Fitting an antibody to an acidic face of a Clp N-terminal domain protein

The surface this antibody covers is a stretch of helices and short loops, rich in glutamate and edged with arginine. It belongs to a Clp protease N-terminal domain-containing protein from Nocardiopsis. The structures and outcomes here all come from computer predictions, not measurements.

The target sequence: MSDTAFTPRLQQAVARARRIAAEHGVTDDAGRPVVGTEHLFLAILDDGYAVPTQALEERHNVESLKEAVLRVMRTPEYRGRTPPA

The starting antibody variable domains: VH: DVQLQESGPSLVKPSQTLSLTCSVTGDSDTRDKWSWIRKFPGNRLEYMGFVNYIGRAFYNPSLKSRISITRDTSKNQYYLDLNSVTTEDTATYYCANNKMDYWGQGTLVTVSA VL: DIVLTQSPATLSVTPGNSVSLSCRASQSIDLNLHWYQQKSHESPRLLIKYADRLVSGIPSRFSGSGSGTDFTLSINSVETEDFGMYFCQQSNTKLYTFGGGTKLEIK

In silico complex, binder last:
């Protein structure tokens, strides 16, 4: 049953993704933060040790990648699509 | 609510190494990147590079053979070394955080024989 | 390198009037353009980030616009404290570059 484990790095990324989601006010019907792939991706980009972040930093400015995601999250289309859950 | 302060010599002779320290105080992000920027006479700004919180650095290619940016996390200090300086390296040197919304006060370094 | 060209080099204005400063990039930088003010003997001060986002604590008479290659900093009703140098800076790549600056001076 428990044949898949999270690394400590992934556990930290999930915890940070929850904080990011809370900061952006996305909640379900019970008022709990709803974590999407966008929040996890931002959390991963904040982690300089994460393999995806190291790979992207080779040819990109990671701060510009983060801003591109945040820009979508600020659109009315995104805010209207997040589940009221 | 971060404060940055550059320190080091104000006069360096040609061919020597320019060495500066950025001391960071206040409520800093432990995962931040720390940058060095210089301003030449005539108001031209040049980005020199950064060091990230895991100790990896990026350098402006025009400086790559001469520049080293390092950190000491226990002291919350960040260091610039620029080798083999010439009078063309005379500038005001700044350190700044990743977002570039906090800058040190700047330190003028004159390279003169 | 991405070259940022600022114009005009010098802009003379009477306090109370409004001005616009131009920054043009040699290639598209999307919205990755930032504006700084630098007064004599001071460090640069970030005014606008990502083309149009006003930094907390900056007066609302400052605003930014543009995308791609053509960007504008606007100052509505210039005050005497606004005189100084203005620089644009791009963060589209890790090698940040700055414009040559516009000097805003009293007419």
């Amino acid at each position: 049953m428990s044949d898949t484990a999270f690394t400590p790095r992934l556990q930290q990324a999930v915890a940070r993704a929850r904080r990011i989601a809370a900061e952006h006010g996305v909640t379900d019907d019970a008022g709990r933060p709803v974590v999407g792939t966008e929040h996890l991706f931002l959390a991963i980009l904040d982690d300089g040790y994460a393999v995806p972040t190291q790979a992207l930093e080779e040819r990109h400015n990671v701060e510009s990648l983060k801003e591109a995601v945040l820009r979508v999250m600020r659109t009315p289309e995104y805010r209207g699509r997040t589940p009221p859950a | 609510d971060v404060q940055l302060q550059e320190s080091g010599p104000s006069l360096v002779k040609p061919s020597q190494t320019l060495s500066l320290t950025c001391s960071v105080t206040g409520d800093s992000d432990t995962r931040d990147k720390w940058s060095w920027i210089r301003k030449f006479p005539g108001n031209r700004l040049e980005y020199m590079g950064f060091v990230n919180y895991i100790g990896r650095a990026f350098y402006n290619p025009s400086l790559k053979s001469r520049i080293s940016i390092t950190r000491d996390t226990s002291k919350n200090q960040y260091y610039l070394d620029l080798n083999s300086v010439t009078t063309e390296d005379t500038a005001t040197y700044y350190c700044a955080n990743n977002k570039m919304d906090y800058w040190g006060q700047g330190t003028l370094v004159t390279v003169s024989a | 390198d991405i070259v940022l060209t600022q114009s005009p080099a010098t802009l003379s204005v009477t306090p109370g009037n409004s001005v616009s400063l131009s920054c043009r990039a040699s290639q598209s930088i999307d919205l990755n353009l930032h504006w700084y003010q630098q007064k004599s003997h001071e460090s640069p001060r970030l005014l606008i980030k990502y083309a149009d986002r006003l930094v907390s604590g900056i007066p609302s008479r400052f605003s930014g616009s543009g995308s791609g290659t053509d960007f504008t900093l606007s100052i509505n009703s210039v005050e005497t404290e606004d005189f100084g140098m203005y620089f644009c800076q791009q963060s589209n790549t890790k090698l940040y570059t700055f414009g040559g600056g516009t000097k805003l001076e009293i007419k």

Residues are numbered sequentially along each chain, without a standard antibody scheme, and the antibody's are marked heavy or light. Each candidate is built on the incumbent, the best design so far, and compared with it.

Light Tyr50 rests against the target's Glu67, while light Arg53 forms a salt bridge with Glu67 and lies against the like-charged Arg74. True or false: would light Y50F with R53Y favor binding? False; the pair is predicted to disfavor it. Phe50 still meets Glu67, but Tyr53 only grazes Arg74. Losing a polar partner for Glu67 may be the cost, though the mutations are not separated here.

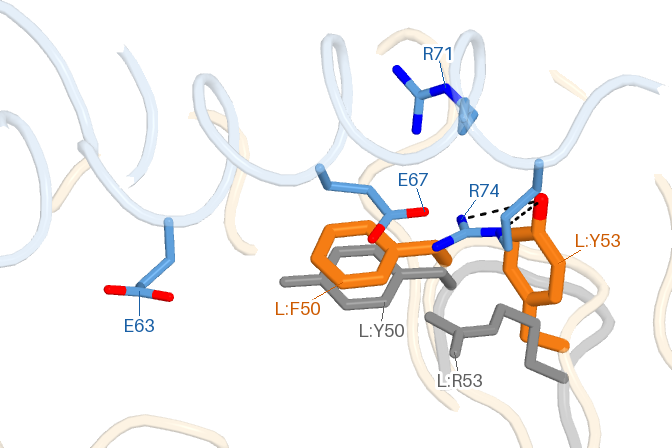
Light Y50F and R53Y near the target's Glu67 and Arg74, with old side chains in gray, new ones in orange and target residues in blue. These views use one predicted model apiece and draw its polar contacts as dashes; a bond that most other predictions lack is treated as absent in the text.

Light Leu31 leans on the target's Arg71. How does light L31D rate for binding? Neutral, the prediction suggests, so leucine stays. Aspartate gains a salt bridge to Arg71 but sits near the negative Glu67, and the attraction and repulsion may cancel.

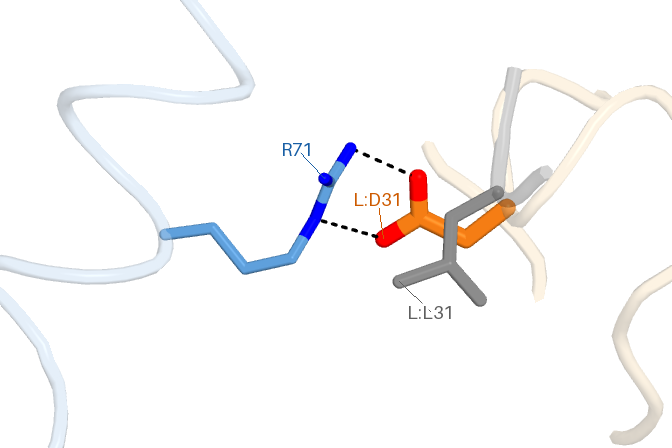
Light L31D beside the target's Arg71.

Heavy Lys33 makes a salt bridge with the target's Glu57, and heavy Asn98 touches and hydrogen bonds to Glu63. Which should bind more tightly, the incumbent or a candidate with heavy K33Y and N98Y? Neither; they look equivalent, and the incumbent stays. Tyr33 hydrogen bonds to Glu57, while Tyr98 bonds to Asn61 and rests on Glu63. The new contacts seem to be an even trade for the old.

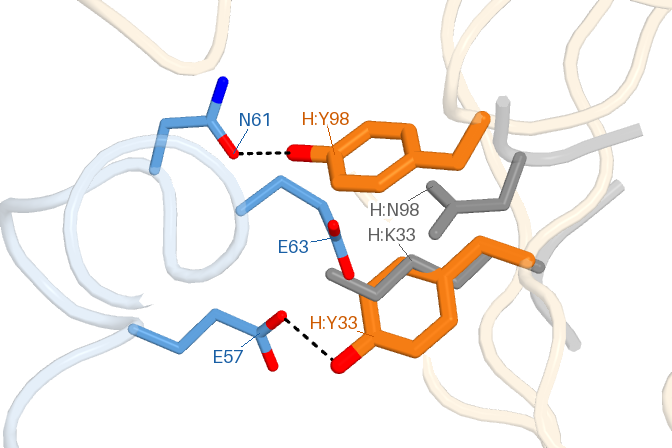
Heavy K33Y and N98Y with the target's Glu57, Asn61 and Glu63.

Back at light Leu31, against the target's Arg71, is L31R an improvement? No; predicted binding is neither better nor worse, and leucine stays again. Arginine keeps the contact despite the like charge. Since neutral, negative and positive side chains fare alike, this position probably contributes little.

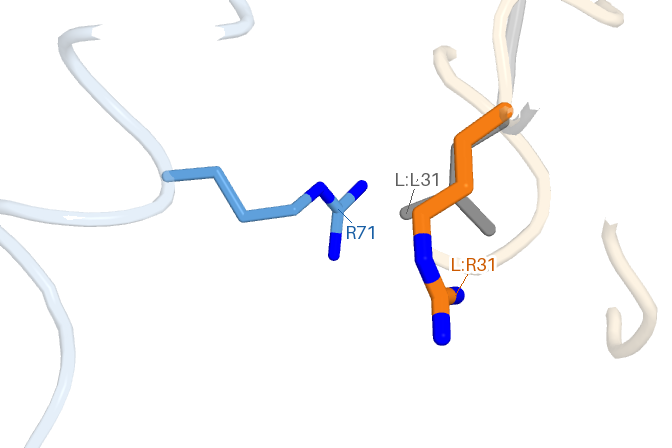
Light L31R beside the target's Arg71.

Light Tyr50 offers its ring to the target's Glu67. Does light Y50K make a better or a worse binder? A worse one, by prediction. Lysine touches Glu67 without forming a salt bridge, and heavy Asn98 loses its packing against Glu63. A flexible chain seems a poor substitute for a ring, even next to an opposite charge.

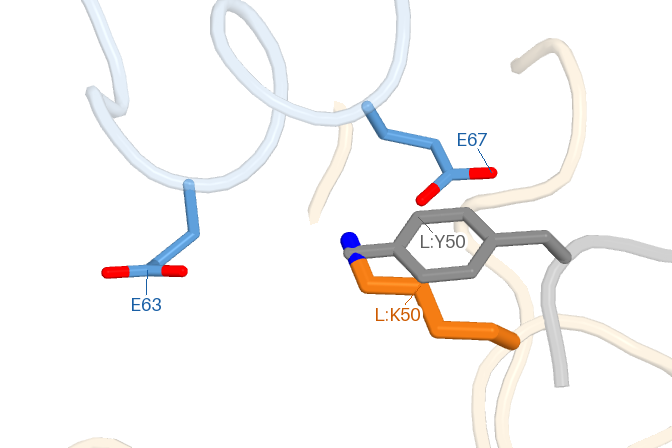
Light Y50K near the target's Glu63 and Glu67.

Light Tyr50 and Arg53 both meet the target's Glu67, with Arg53 also against Arg74. True or false: would light Y50W with R53Q favor binding? True, in the model, and this candidate becomes the incumbent. Trp50 spreads across Glu63, Ser64 and Glu67, while Gln53 hydrogen bonds to Glu67 without placing a positive charge beside Arg74. Either the broader ring or the eased repulsion could help, or both.

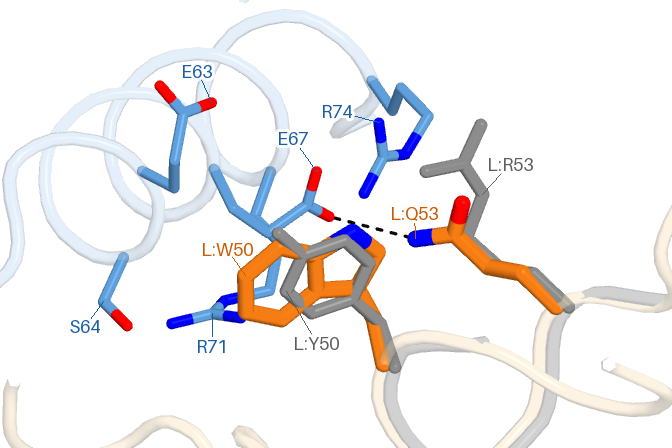
Light Y50W and R53Q with the target's Glu63, Ser64, Glu67 and Arg74.

In this incumbent, heavy Arg31 hydrogen bonds to the backbone of the target's Asp46, pairs with Asp47 and sits near the like-charged Arg16. How does heavy R31K rate? Most likely neutral for predicted binding, so arginine stays. Lysine only brushes Asp46. The lost attractions may count for little, or be offset by less repulsion from Arg16.

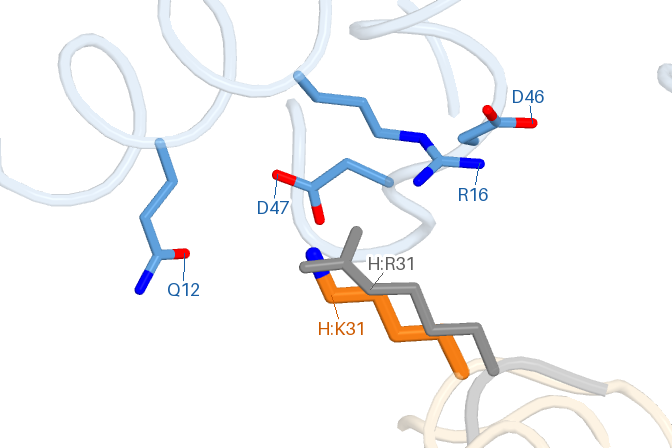
Heavy R31K near the target's Arg16, Asp46 and Asp47.

Light Lys94 hydrogen bonds to the backbone of the target's Glu57 and Glu58 and lies along His60 and Asn61. Which should bind more tightly, the incumbent or light K94F? The incumbent. Phenylalanine makes only slight contact with His60 and Asn61. Backbone carbonyls near the end of a helix suit a positive hydrogen bond donor, which probably explains why a nonpolar ring falls short.

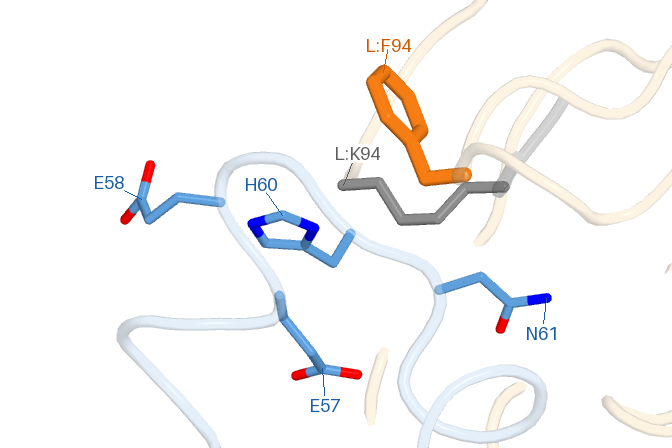
Light K94F with the target's Glu57, Glu58, His60 and Asn61.

Heavy Asn98 touches the target's Glu63 and hydrogen bonds to it. Is heavy N98L an improvement? No; computed binding is about the same, and asparagine stays. Leucine keeps the packing without the hydrogen bond, suggesting that the bond is dispensable.

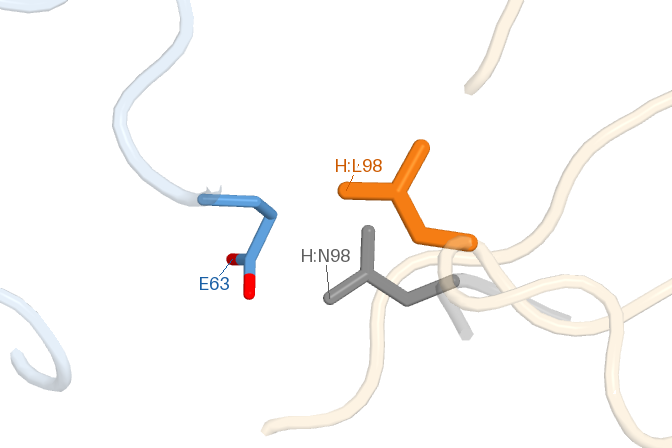
Heavy N98L beside the target's Glu63.

Light Asp30 has no lasting contact with the target, while light Lys94 holds the backbone of Glu57 and Glu58. Do light D30W and K94Y together make a better or a worse binder? A worse one, as modelled. Trp30 reaches the target's Ala68 and Arg71, and light Asp52 gains a salt bridge to Arg71, but Tyr94 hardly meets Glu58. Given K94F, losing the lysine is the likelier cause.

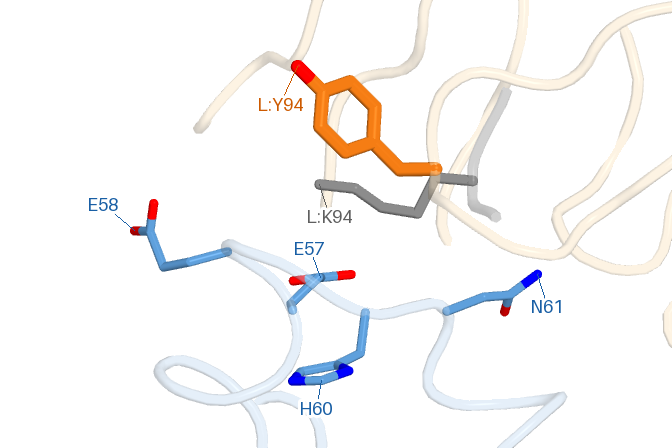
Light K94Y with the target's Glu57, Glu58, His60 and Asn61.

Light Trp50 covers the target's Glu63, Ser64 and Glu67. True or false: would light W50N favor binding? False; it is expected to weaken it. Asparagine adds a hydrogen bond to Glu67 but gives up Glu63 and Ser64. With light Gln53 unchanged, this suggests that tryptophan's breadth matters in its own right.

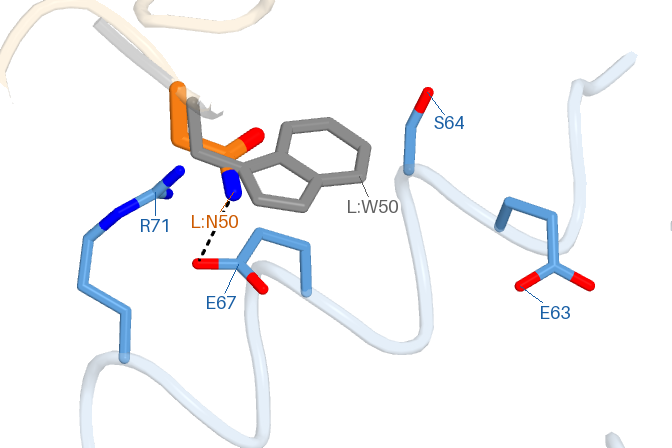
Light W50N near the target's Glu63, Ser64 and Glu67.

Light Asn32 makes just a glancing contact with the target's Ser64. How does light N32L rate? Very harmful, by prediction. The model can no longer place the antibody on the target with confidence. So slight a contact does not explain this, though asparagine may support its loop or suit a tight, polar space.

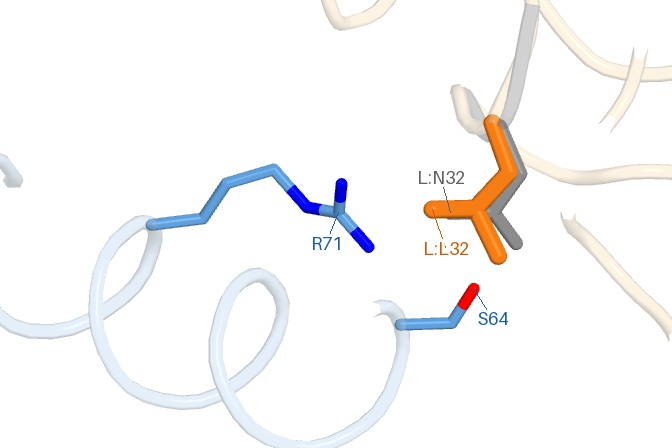
Light N32L, overlaid on the incumbent's pose, near the target's Ser64 and Arg71.

Light Tyr96 hydrogen bonds to the target's Asn61. Which should bind more tightly, the incumbent or light Y96H? The incumbent does, in the prediction. Histidine scarcely contacts Asn61, probably because it is too short to put a polar group where the tyrosine hydroxyl sits.

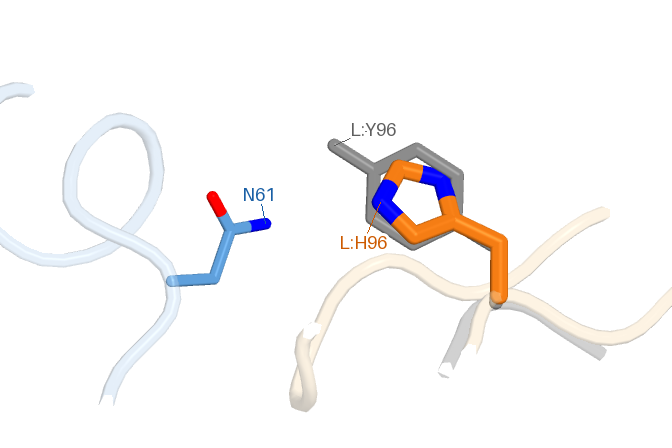
Light Y96H beside the target's Asn61.

Light Asp30 makes no persistent target contact, and light Asn32 skims the target's Ser64. Is light D30E with N32F an improvement? No, it is a large predicted regression, with no reliable bound arrangement. Neither mutation is isolated, but the echo of N32L points toward a hydrophobic residue at position 32 as the trouble.

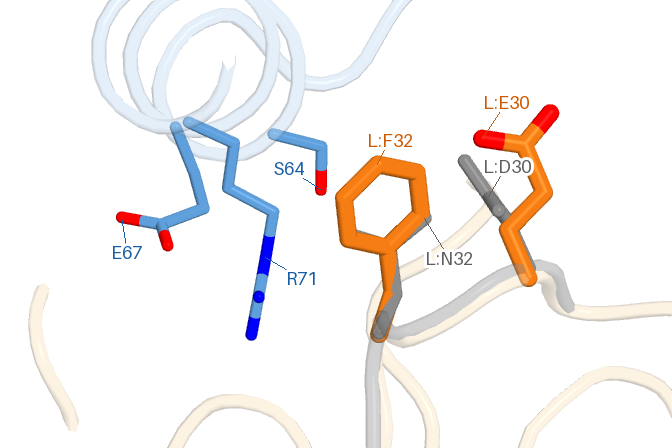
Light D30E and N32F near the target's Ser64, Glu67 and Arg71.

Light Gln53 hydrogen bonds to the target's Glu67. Does light Q53Y make a better or a worse binder? The prediction is a worse one. Tyrosine finds no stable contact, and light Trp50 loses touch with Glu63. As in the first candidate, a ring here seems unable to serve Glu67 the way a flexible donor can.

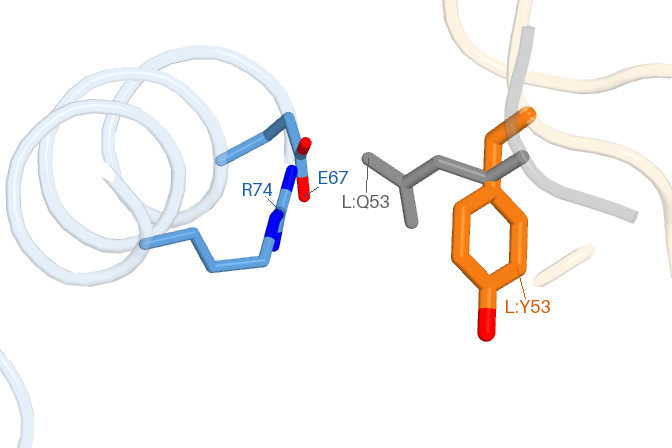
Light Q53Y near the target's Glu67 and Arg74.

Heavy Asn98 still packs against the target's Glu63 and hydrogen bonds to it. True or false: would heavy N98I favor binding? True, the model says, and this candidate becomes the incumbent. Isoleucine rests on Glu63 without a hydrogen bond, just as leucine does, so the contacts do not explain the difference. Branching closer to the backbone may fit better or steady the loop.

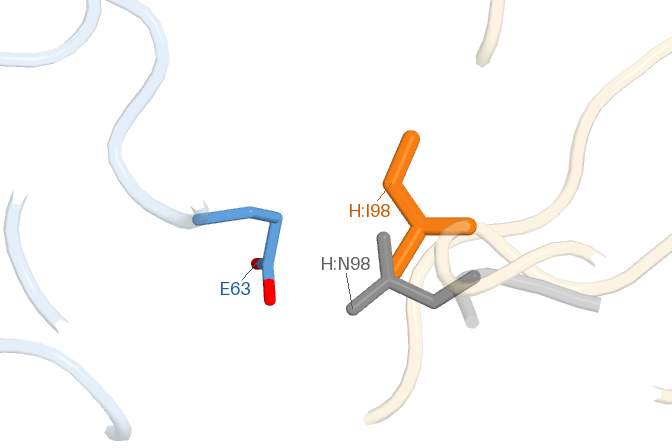
Heavy N98I beside the target's Glu63.

Heavy Ile54 sits against the target's Gly48 and Tyr49. How does heavy I54P rate? Beneficial for predicted binding, and it is carried forward. Proline keeps both contacts, although heavy Arg31 loses its hydrogen bond to Asp46 and heavy Tyr53 lets go of Asp47. The contacts alone do not account for the gain; proline may hold the loop in a favorable shape.

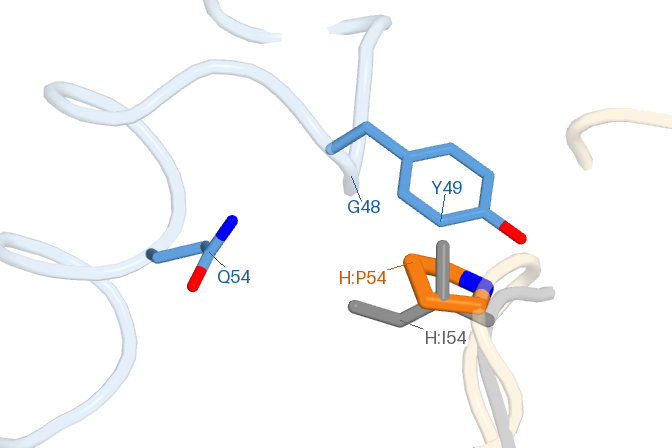
Heavy I54P with the target's Gly48, Tyr49 and Gln54.

That candidate is the best overall, carrying light Y50W and R53Q with heavy N98I and I54P. It is predicted to bind far better than the starting antibody, and its interface is modelled with confidence.

The final sequences: VH: DVQLQESGPSLVKPSQTLSLTCSVTGDSDTRDKWSWIRKFPGNRLEYMGFVNYPGRAFYNPSLKSRISITRDTSKNQYYLDLNSVTTEDTATYYCANIKMDYWGQGTLVTVSA VL: DIVLTQSPATLSVTPGNSVSLSCRASQSIDLNLHWYQQKSHESPRLLIKWADQLVSGIPSRFSGSGSGTDFTLSINSVETEDFGMYFCQQSNTKLYTFGGGTKLEIK

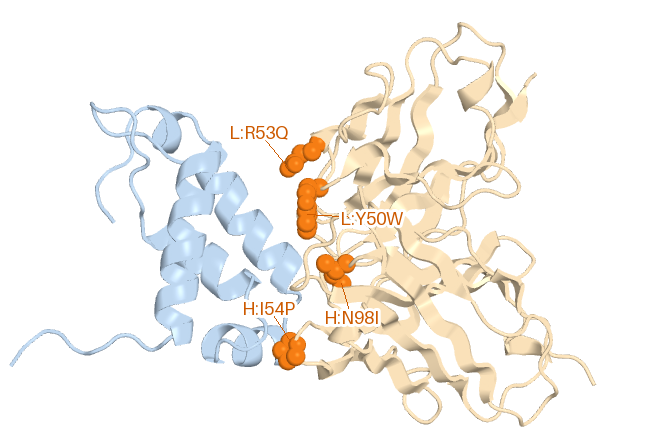
The final complex, with the target in pale blue, the antibody in pale orange and side chains that differ from the start as orange spheres.

The predictions favor broad packing over the target's acidic helix, with hydrogen bond donors at particular spots. That means tryptophan at light 50 across Glu63, Ser64 and Glu67, glutamine at light 53 for Glu67, and isoleucine at heavy 98 on Glu63. Light 94 does best as lysine, reaching the backbone of Glu57 and Glu58, and light 96 as tyrosine, reaching Asn61. Proline at heavy 54 suits the Gly48 and Tyr49 loop. Heavy Lys33 pairs with Glu57 and Glu63, and the backbone of light Ser91 bonds to Asn61 and Ser64, though neither residue is tested alone.

Light 31 tolerates either charge, and heavy 31 accepts lysine. The predictions discourage lysine or asparagine at light 50, tyrosine at light 53, aromatic rings at light 94 and histidine at light 96. Most strongly, they disfavor trading light Asn32 for a hydrophobic side chain, however little of the target it appears to touch.